# Editing a minibinder against a bacterial ferredoxin domain

The target was a bacterial 2Fe-2S ferredoxin-type domain-containing protein.

Target sequence: MAKITFITSDNETITLEGTSGSVMELAVNNNVKGIDGDCGGVCSCATCHVHVAPEDFAKTGGPEELENDMLEFDDLTNEYSRLSCQLQISEALDGIVLKVAK

Starting binder sequence: SVMWYIAKIERLQRRLARMVRHFTRRVARMRRDPASSPADVREMIGHLHQAARTGNRRIRKVKRQMRRYMRRHGQPNLQ

Co-folded model of the target and the binder:
Amino acid sequence: MAKITFITSDNETITLEGTSGSVMELAVNNNVKGIDGDCGGVCSCATCHVHVAPEDFAKTGGPEELENDMLEFDDLTNEYSRLSCQLQISEALDGIVLKVAK
Amino acid sequence: SVMWYIAKIERLQRRLARMVRHFTRRVARMRRDPASSPADVREMIGHLHQAARTGNRRIRKVKRQMRRYMRRHGQPNLQ
Repeated sequence: MAKITFITSDNETITLEGTSGSVMELAVNNNVKGIDGDCGGVCSCATCHVHVAPEDFAKTGGPEELENDMLEFDDLTNEYSRLSCQLQISEALDGIVLKVAK
Repeated sequence: SVMWYIAKIERLQRRLARMVRHFTRRVARMRRDPASSPADVREMIGHLHQAARTGNRRIRKVKRQMRRYMRRHGQPNLQ
């Protein structure tokens, strides 16, 4: 169980609770604006790109090499970028704040 | 500087090559795996193409930025 807050590009805030699956799946299933699951979670695109709040970034464990490769192709990537399909919902992510990278 | 753009393009090309290798190996493994259907293989080939398109678009964009930079700073356009 984790409370996950999404901030959309138009600055709307939505807080959702998830128990399992990826953060991307939670967002897509709840129609969070700007998060698309085009790649099905295999890092073949960056449509699930989010910026993690700086104070929350350590909760994510940081991206692996393939995720970093895909992120390098996105104009909006910064040091707090993750692909939300690579974030598995767990108590470790409780309270995390994510801004949609759009 | 022009050298900054050249280094960035080379880094992106290396990352793209690595991603293409990753998906190519995954397709090969799936073709050998009796648990993988032909539809699963086609889907993964689609992901390979999507990753390649994404990386190539970024590289083309950076090349355009480099050419624009060179024009603004009086350097000949080499591409």

All structures and outcomes here come from computed predictions of the interface, not from measurements.

## Q50I and A51N

The first mutant, with Q50I and A51N in the binder's second helix, was predicted to bind far more weakly than the starting design. Binder Q50 had hydrogen-bonded to target S44 and rested against S44 and C45, while binder A51 also touched S44. The mutant could not be placed reliably on the target, so its contacts were unknown. The starting design remained the baseline, the best design so far, on which each new mutant was built.

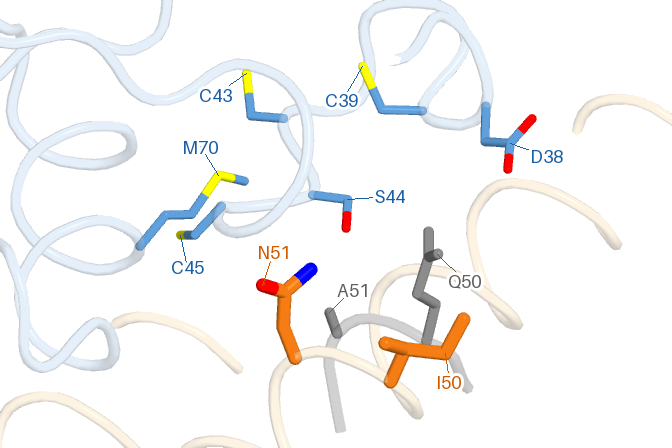
Q50I and A51N near target S44, C45 and M70, with old side chains in gray, new ones in orange and target residues in blue. Only one of the repeated predictions is pictured each time, with dashes for its possible hydrogen bonds; the text goes by what most predictions agree on, which may be fewer bonds.

## R15G and T54S

Pairing R15G with T54S was computed to be unfavorable. In the first helix, binder R15 had formed a salt bridge with target D69 and lain against E72 and F73. In the second, binder T54 had touched target M70 and F73. No dependable pose emerged, but both edits removed side-chain atoms, which plausibly left target F73 less well covered.

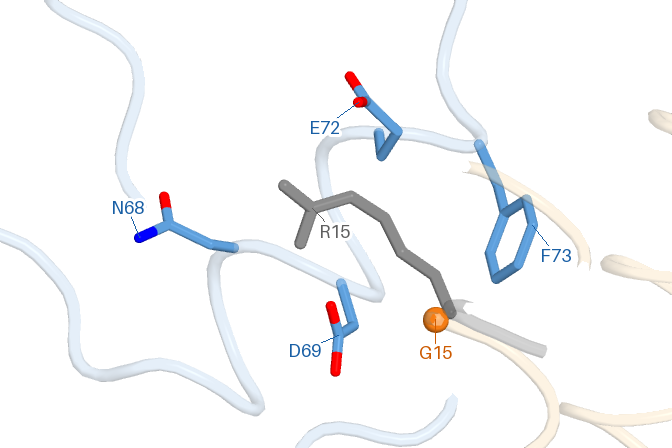
R15G beside target D69, E72 and F73.

## F23Q and Q50I

Much weaker binding was predicted for F23Q with Q50I. The ring of binder F23, in the first helix, had leaned on target loop residues V42 and S44. Glutamine offered a polar amide in its place, while isoleucine could not reproduce binder Q50's side-chain hydrogen bond. Either loss could have mattered, and the mutant's placement was uncertain.

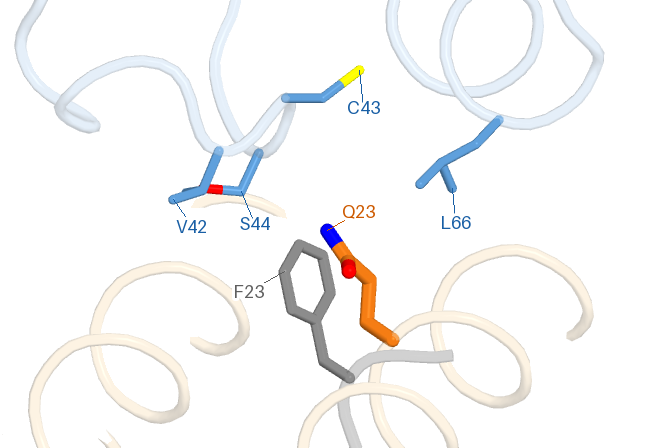
F23Q with target V42, C43, S44 and L66.

## H22V and R58I

The H22V and R58I mutant was computed to be strongly unfavorable. Binder H22, in the first helix, had covered target L66. Binder R58, in the second, had lain against target F73 and formed a salt bridge with D75. Valine shortened the first side chain and isoleucine removed the second's charge, although there was no trustworthy model of the result.

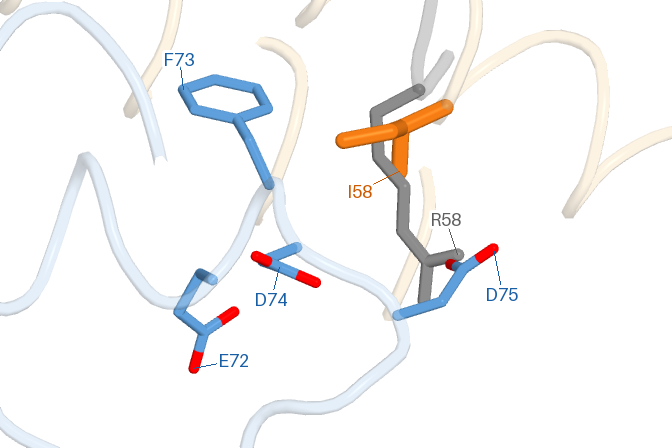
R58I facing the target stretch from E72 to D75.

## G55A

On its own, G55A was predicted to weaken binding. Binder G55, in the second helix, had only grazed target F73. Alanine's methyl group made fuller contact with that ring, but neighboring binder T54 lost its own contact with it. Alanine generally suits a helix better than glycine, so the result suggests that there was little spare room here.

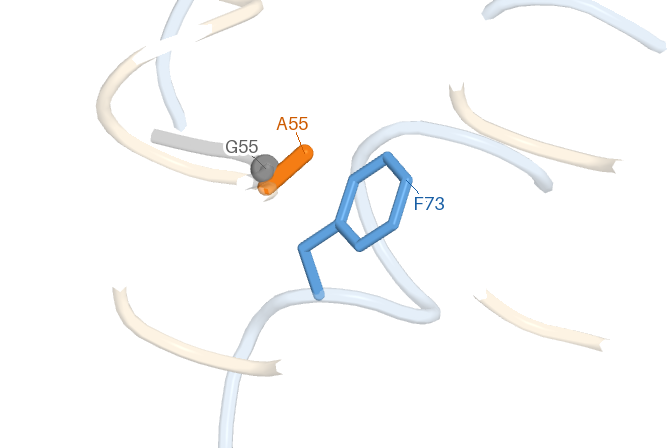
G55A next to target F73.

## M19I and R58K

With M19I and R58K, the binder was predicted to bind more tightly, and this mutant became the baseline. Binder I19, in the first helix, met the same target residues as methionine had: L66, D69, M70 and F73. Binder K58 likewise kept arginine's contact with target F73 and its salt bridge to D75.

The unchanged contacts did not explain the gain. The less flexible isoleucine may have suited this largely hydrophobic patch, but neither edit was tested alone.

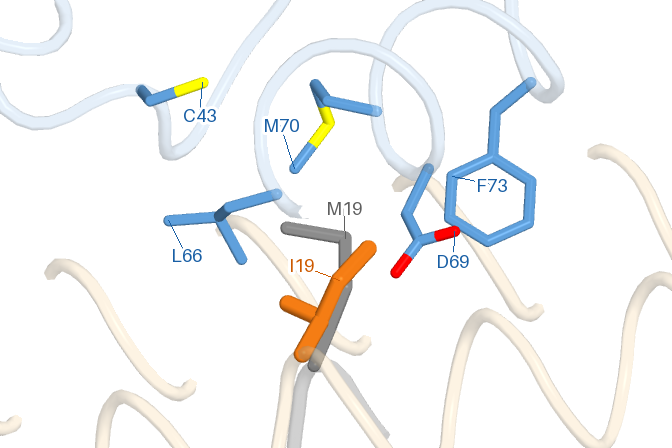
M19I among target L66, D69, M70 and F73.

## H22L and K58L

Introducing two leucines, H22L and K58L, was computed to be highly unfavorable. Binder H22 had touched target L66, and binder K58 had engaged target F73 and D75. The mutant had no well-defined bound position. As with H22V and R58I, aliphatic side chains at both sites fared poorly, even though each site faced a hydrophobic target residue.

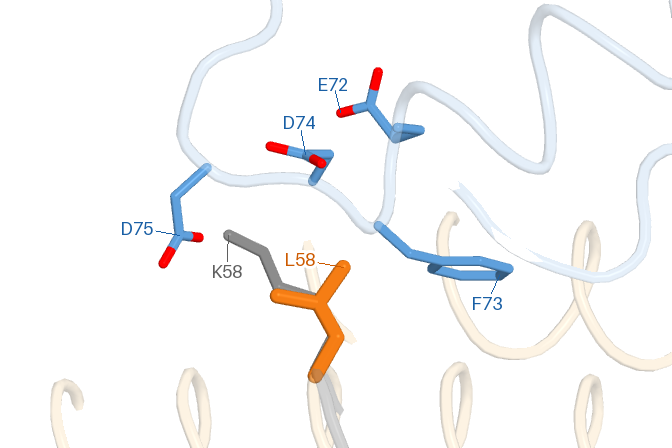
K58L overlaid on the baseline's pose, near target F73, D74 and D75.

## I19K and G55K

The mutant carrying I19K and G55K was predicted to bind far more weakly. Binder I19 had nestled among target L66, D69, M70 and F73, with binder G55 at the edge of the F73 ring. No reliable complex was found. Despite the target's nearby acidic residues, lysine probably meant burying a charge at one position and crowding the other.

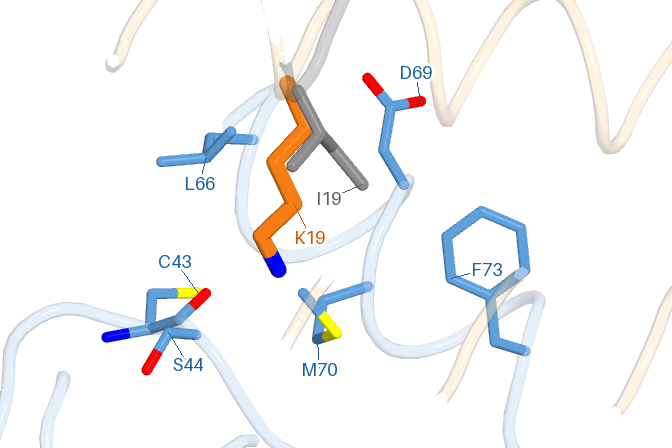
I19K superimposed on the baseline's pose, with target L66, D69, M70 and F73.

## A51V

The single edit A51V left predicted binding about the same and was not kept. Valine preserved alanine's contact with target S44 and also reached M70. Meanwhile, binder Q50 lost its hydrogen bond to target S44 and its contact with C45, and binder H47 stopped packing against target S44. The gain and the losses may have canceled out.

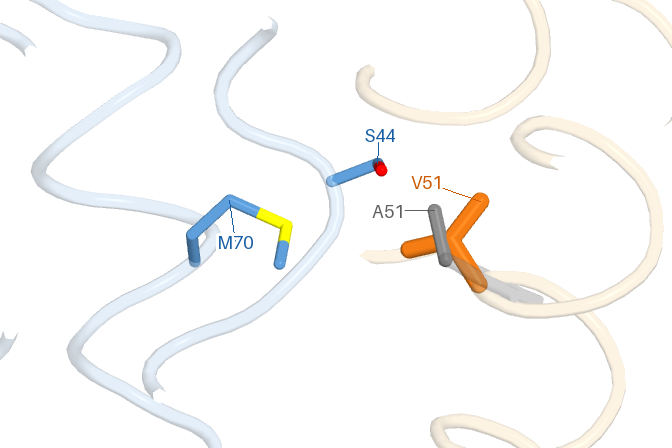
A51V alongside target S44 and M70.

## Q50A and K58F

Together, Q50A and K58F were computed to be favorable, and both entered the baseline. Binder A50 only brushed target S44, giving up glutamine's hydrogen bond there and its contact with C45. Binder F58 traded lysine's salt bridge for broader contact across target F73, D74 and D75.

Elsewhere, binder H47 gained a hydrogen bond to the backbone of target C39, and binder I59 reached target F73. Binder R15 and T54 lost their packing against target E72 and F73, respectively. The ring's broad face may have outweighed the lost polar interactions, though this mutant could not separate the two edits.

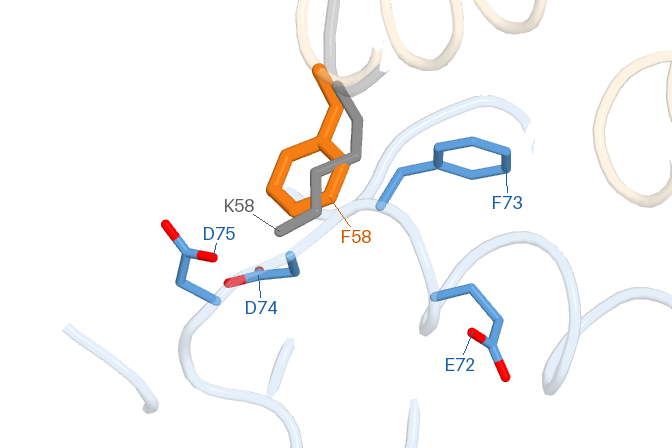
K58F beside target E72, F73, D74 and D75.

## R15H and F58L

Predicted binding became much weaker with R15H and F58L. Binder R15 had touched target F73 and paired with D69, a job for which the shorter, mostly neutral histidine is poorly equipped. Leucine offered less surface than binder F58 had spread over target F73 through D75. Both explanations are tentative, since the mutant's pose was unresolved.

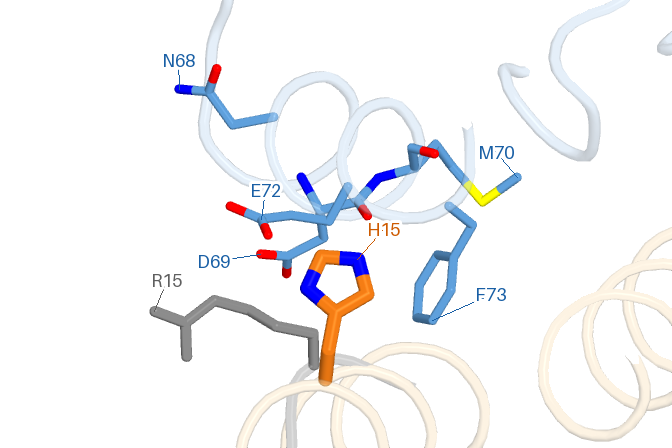
R15H placed on the baseline's pose, near target D69, E72 and F73.

## L12H and I19V

Combining L12H with I19V was computed to be roughly neutral, so the baseline stood. Binder L12, in the first helix, had rested on target E72 and F73. Histidine kept the F73 contact and hydrogen-bonded to the E72 backbone. The smaller binder V19 still met target L66, D69 and M70 but no longer reached F73.

Among other shifts, binder R11 lost its salt bridge to target E72, while binder A51 gained contact with target M70. These exchanges may have balanced.

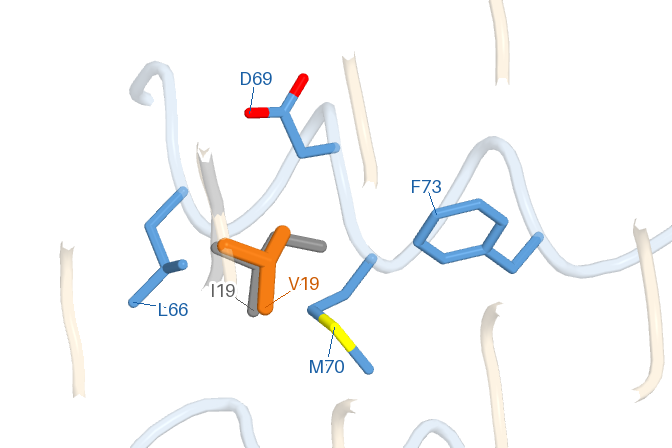
I19V with target L66, D69, M70 and F73.

## I19F and F58Q

The edits I19F and F58Q were computed to be very unfavorable. Binder I19 had fitted against the target helix from L66 to F73, where a rigid ring may have been too bulky. Glutamine also removed the aromatic face that binder F58 had presented to target F73, D74 and D75. With no credible pose, the cause stayed open.

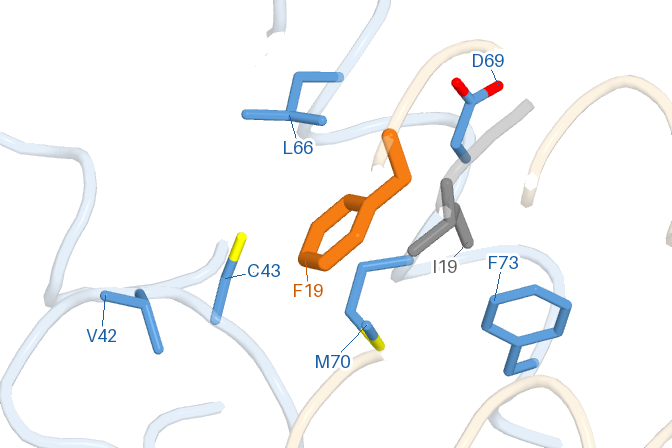
I19F amid target V42, C43, L66, M70 and F73.

## L12K and R26K

Two first-helix edits, L12K and R26K, gave a mutant predicted to bind much more weakly. Binder K12 retained leucine's contact with target F73 and added hydrogen bonds to the E72 and F73 backbones, plus a salt bridge to D75. Binder R26 had skimmed target V42, whereas K26 found no lasting partner.

Binder K8 also gained a salt bridge to target D75. However, binder R11 lost its bridge to target E72, and binder H47 lost its contact with target C39 and a hydrogen bond to S44. The new polar interactions may not have repaid those losses and the cost of drawing charged groups out of water.

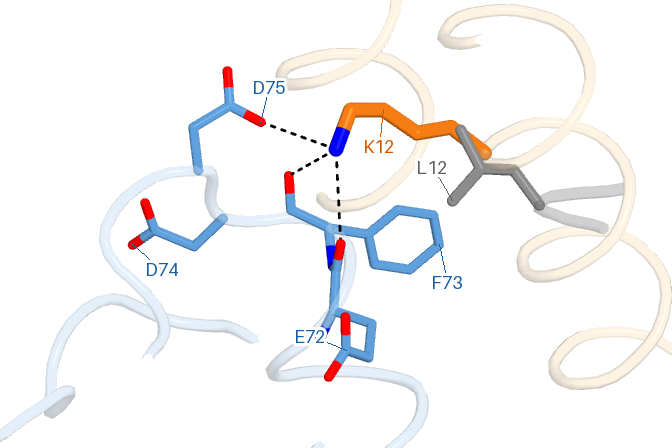
L12K near target E72, F73 and D75.

## R15Y and F58Y

Far weaker binding was predicted for the R15Y and F58Y mutant. Tyrosine could not replace the salt bridge from binder R15 to target D69. At binder position 58, it preserved the ring that had met target F73, D74 and D75 but added a hydroxyl. The mutant could not be docked convincingly, and whether that hydroxyl did harm remained unknown.

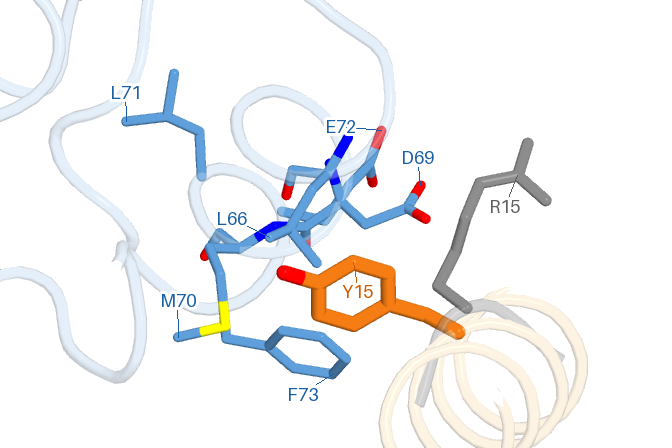
R15Y mapped onto the baseline's pose, beside target D69, E72 and F73.

## A51V with A50 and F58 in place

Tried on the current baseline, A51V was predicted to tighten binding and was carried forward. Valine again added target M70 to alanine's contact with S44, although a backbone hydrogen bond to S44 disappeared. Binder F23 gained contacts with target V42 and C43, while binder H47 lost its hydrogen bonds to target C39 and S44 and its packing against S44.

The same edit had been neutral alongside binder Q50 and K58. Perhaps valine fitted more easily next to the small A50, where it had no glutamine contacts to disrupt.

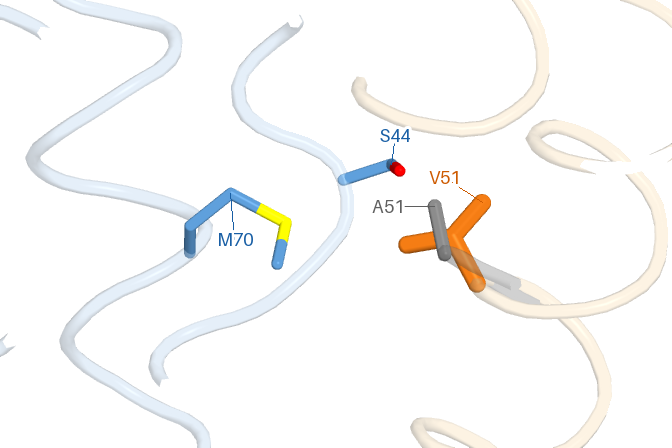
A51V facing target S44 and M70.

## H47R and K61G

Changing the second helix with H47R and K61G was computed to be strongly unfavorable. Binder H47 had sat against target C39 and V42, but arginine made only glancing contact with G41. Glycine erased the salt bridge from binder K61 to target D75. Binder F23 also slipped off target C43 and L66, suggesting that the disruption spread to the first helix.

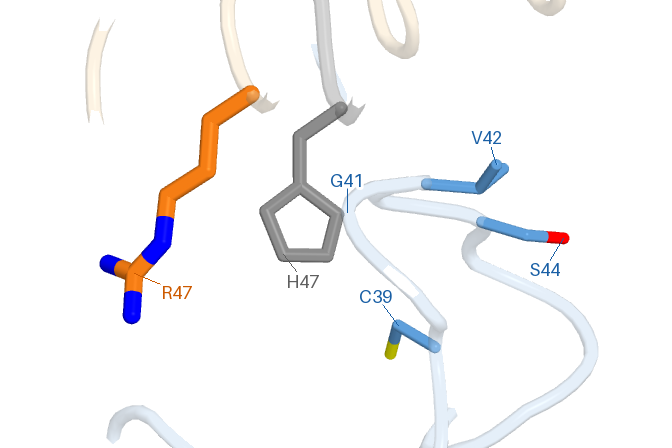
H47R by target C39, G41, V42 and S44.

## F58K

Restoring lysine through F58K was predicted to weaken binding. Where binder F58 had spanned target F73, D74 and D75, lysine touched F73 and hydrogen-bonded to its backbone, without recovering the earlier D75 salt bridge. Binder R15 left target F73 and paired with E72. This single edit isolated a preference for phenylalanine over lysine in this baseline, plausibly because the ring covered more of the target.

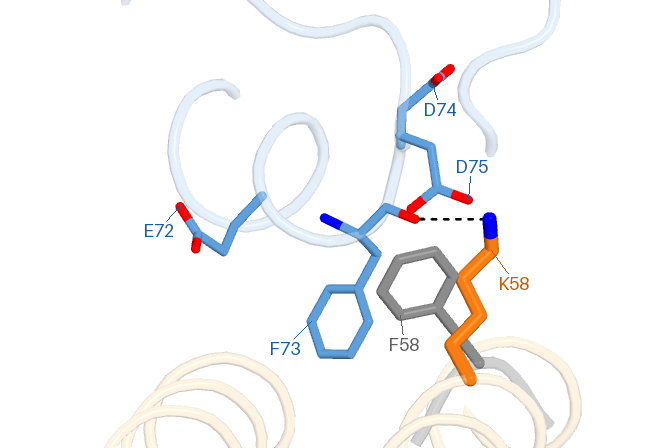
F58K alongside target E72, F73, D74 and D75.

## F23S and H47M

The F23S and H47M mutant was predicted to bind far more weakly. Binder F23 had linked target loop residues V42, C43 and S44 with helix residue L66, while binder H47 had covered target C39 and V42. Serine was probably too small to span that surface, though methionine may also have contributed. No bound arrangement could be trusted.

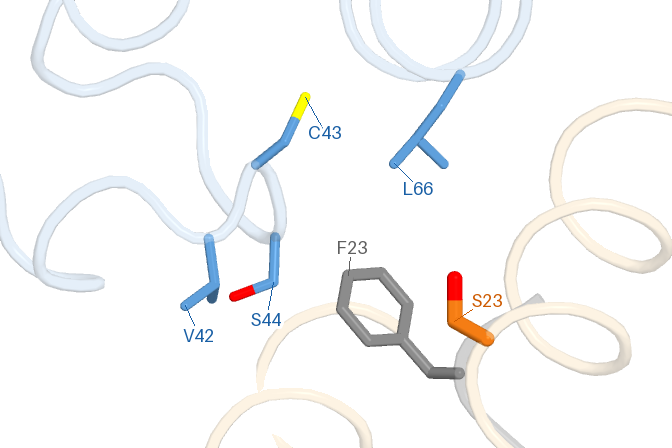
F23S overlaid on the baseline's pose, with target V42, C43, S44 and L66.

## The design with M19I, Q50A, A51V and R58F

The best design overall carried M19I, Q50A, A51V and R58F, the last by way of lysine. It was predicted to bind far more tightly than the starting design, with a confidently modelled interface.

Final binder sequence: SVMWYIAKIERLQRRLARIVRHFTRRVARMRRDPASSPADVREMIGHLHAVARTGNRFIRKVKRQMRRYMRRHGQPNLQ

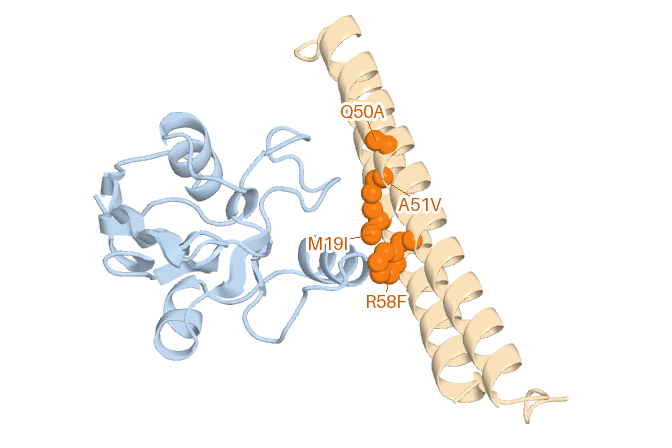
The final complex, with the target in pale blue, the binder in pale orange and side chains that differ from the start as orange spheres.

## What this target wants from a binder

The predictions favored well-fitted hydrophobic side chains over target L66, M70 and F73. On the binder, that meant a medium-sized aliphatic residue such as isoleucine at 19, phenylalanine at 58, and valine at 51 once A50 and F58 were present. Binder L12, L16 and I59 also surrounded target F73, and binder H22 covered target L66. The rings of binder F23 and H47 held the target loop from C39 to S44.

Around that core, the favored models kept positive charges opposite acidic partners: binder R11 with target E72, R15 with D69, R18 with E65 and D69, and K61 with D75.

The predictions argued against enlarging binder G55 or returning position 58 to lysine. They also disfavored mutants that put lysine at binder positions 12 or 19, put phenylalanine at 19, or replaced R15, H22, F23 or H47, though that evidence came from paired edits. Overall, close packing seemed to count for more than extra hydrogen bonds or salt bridges.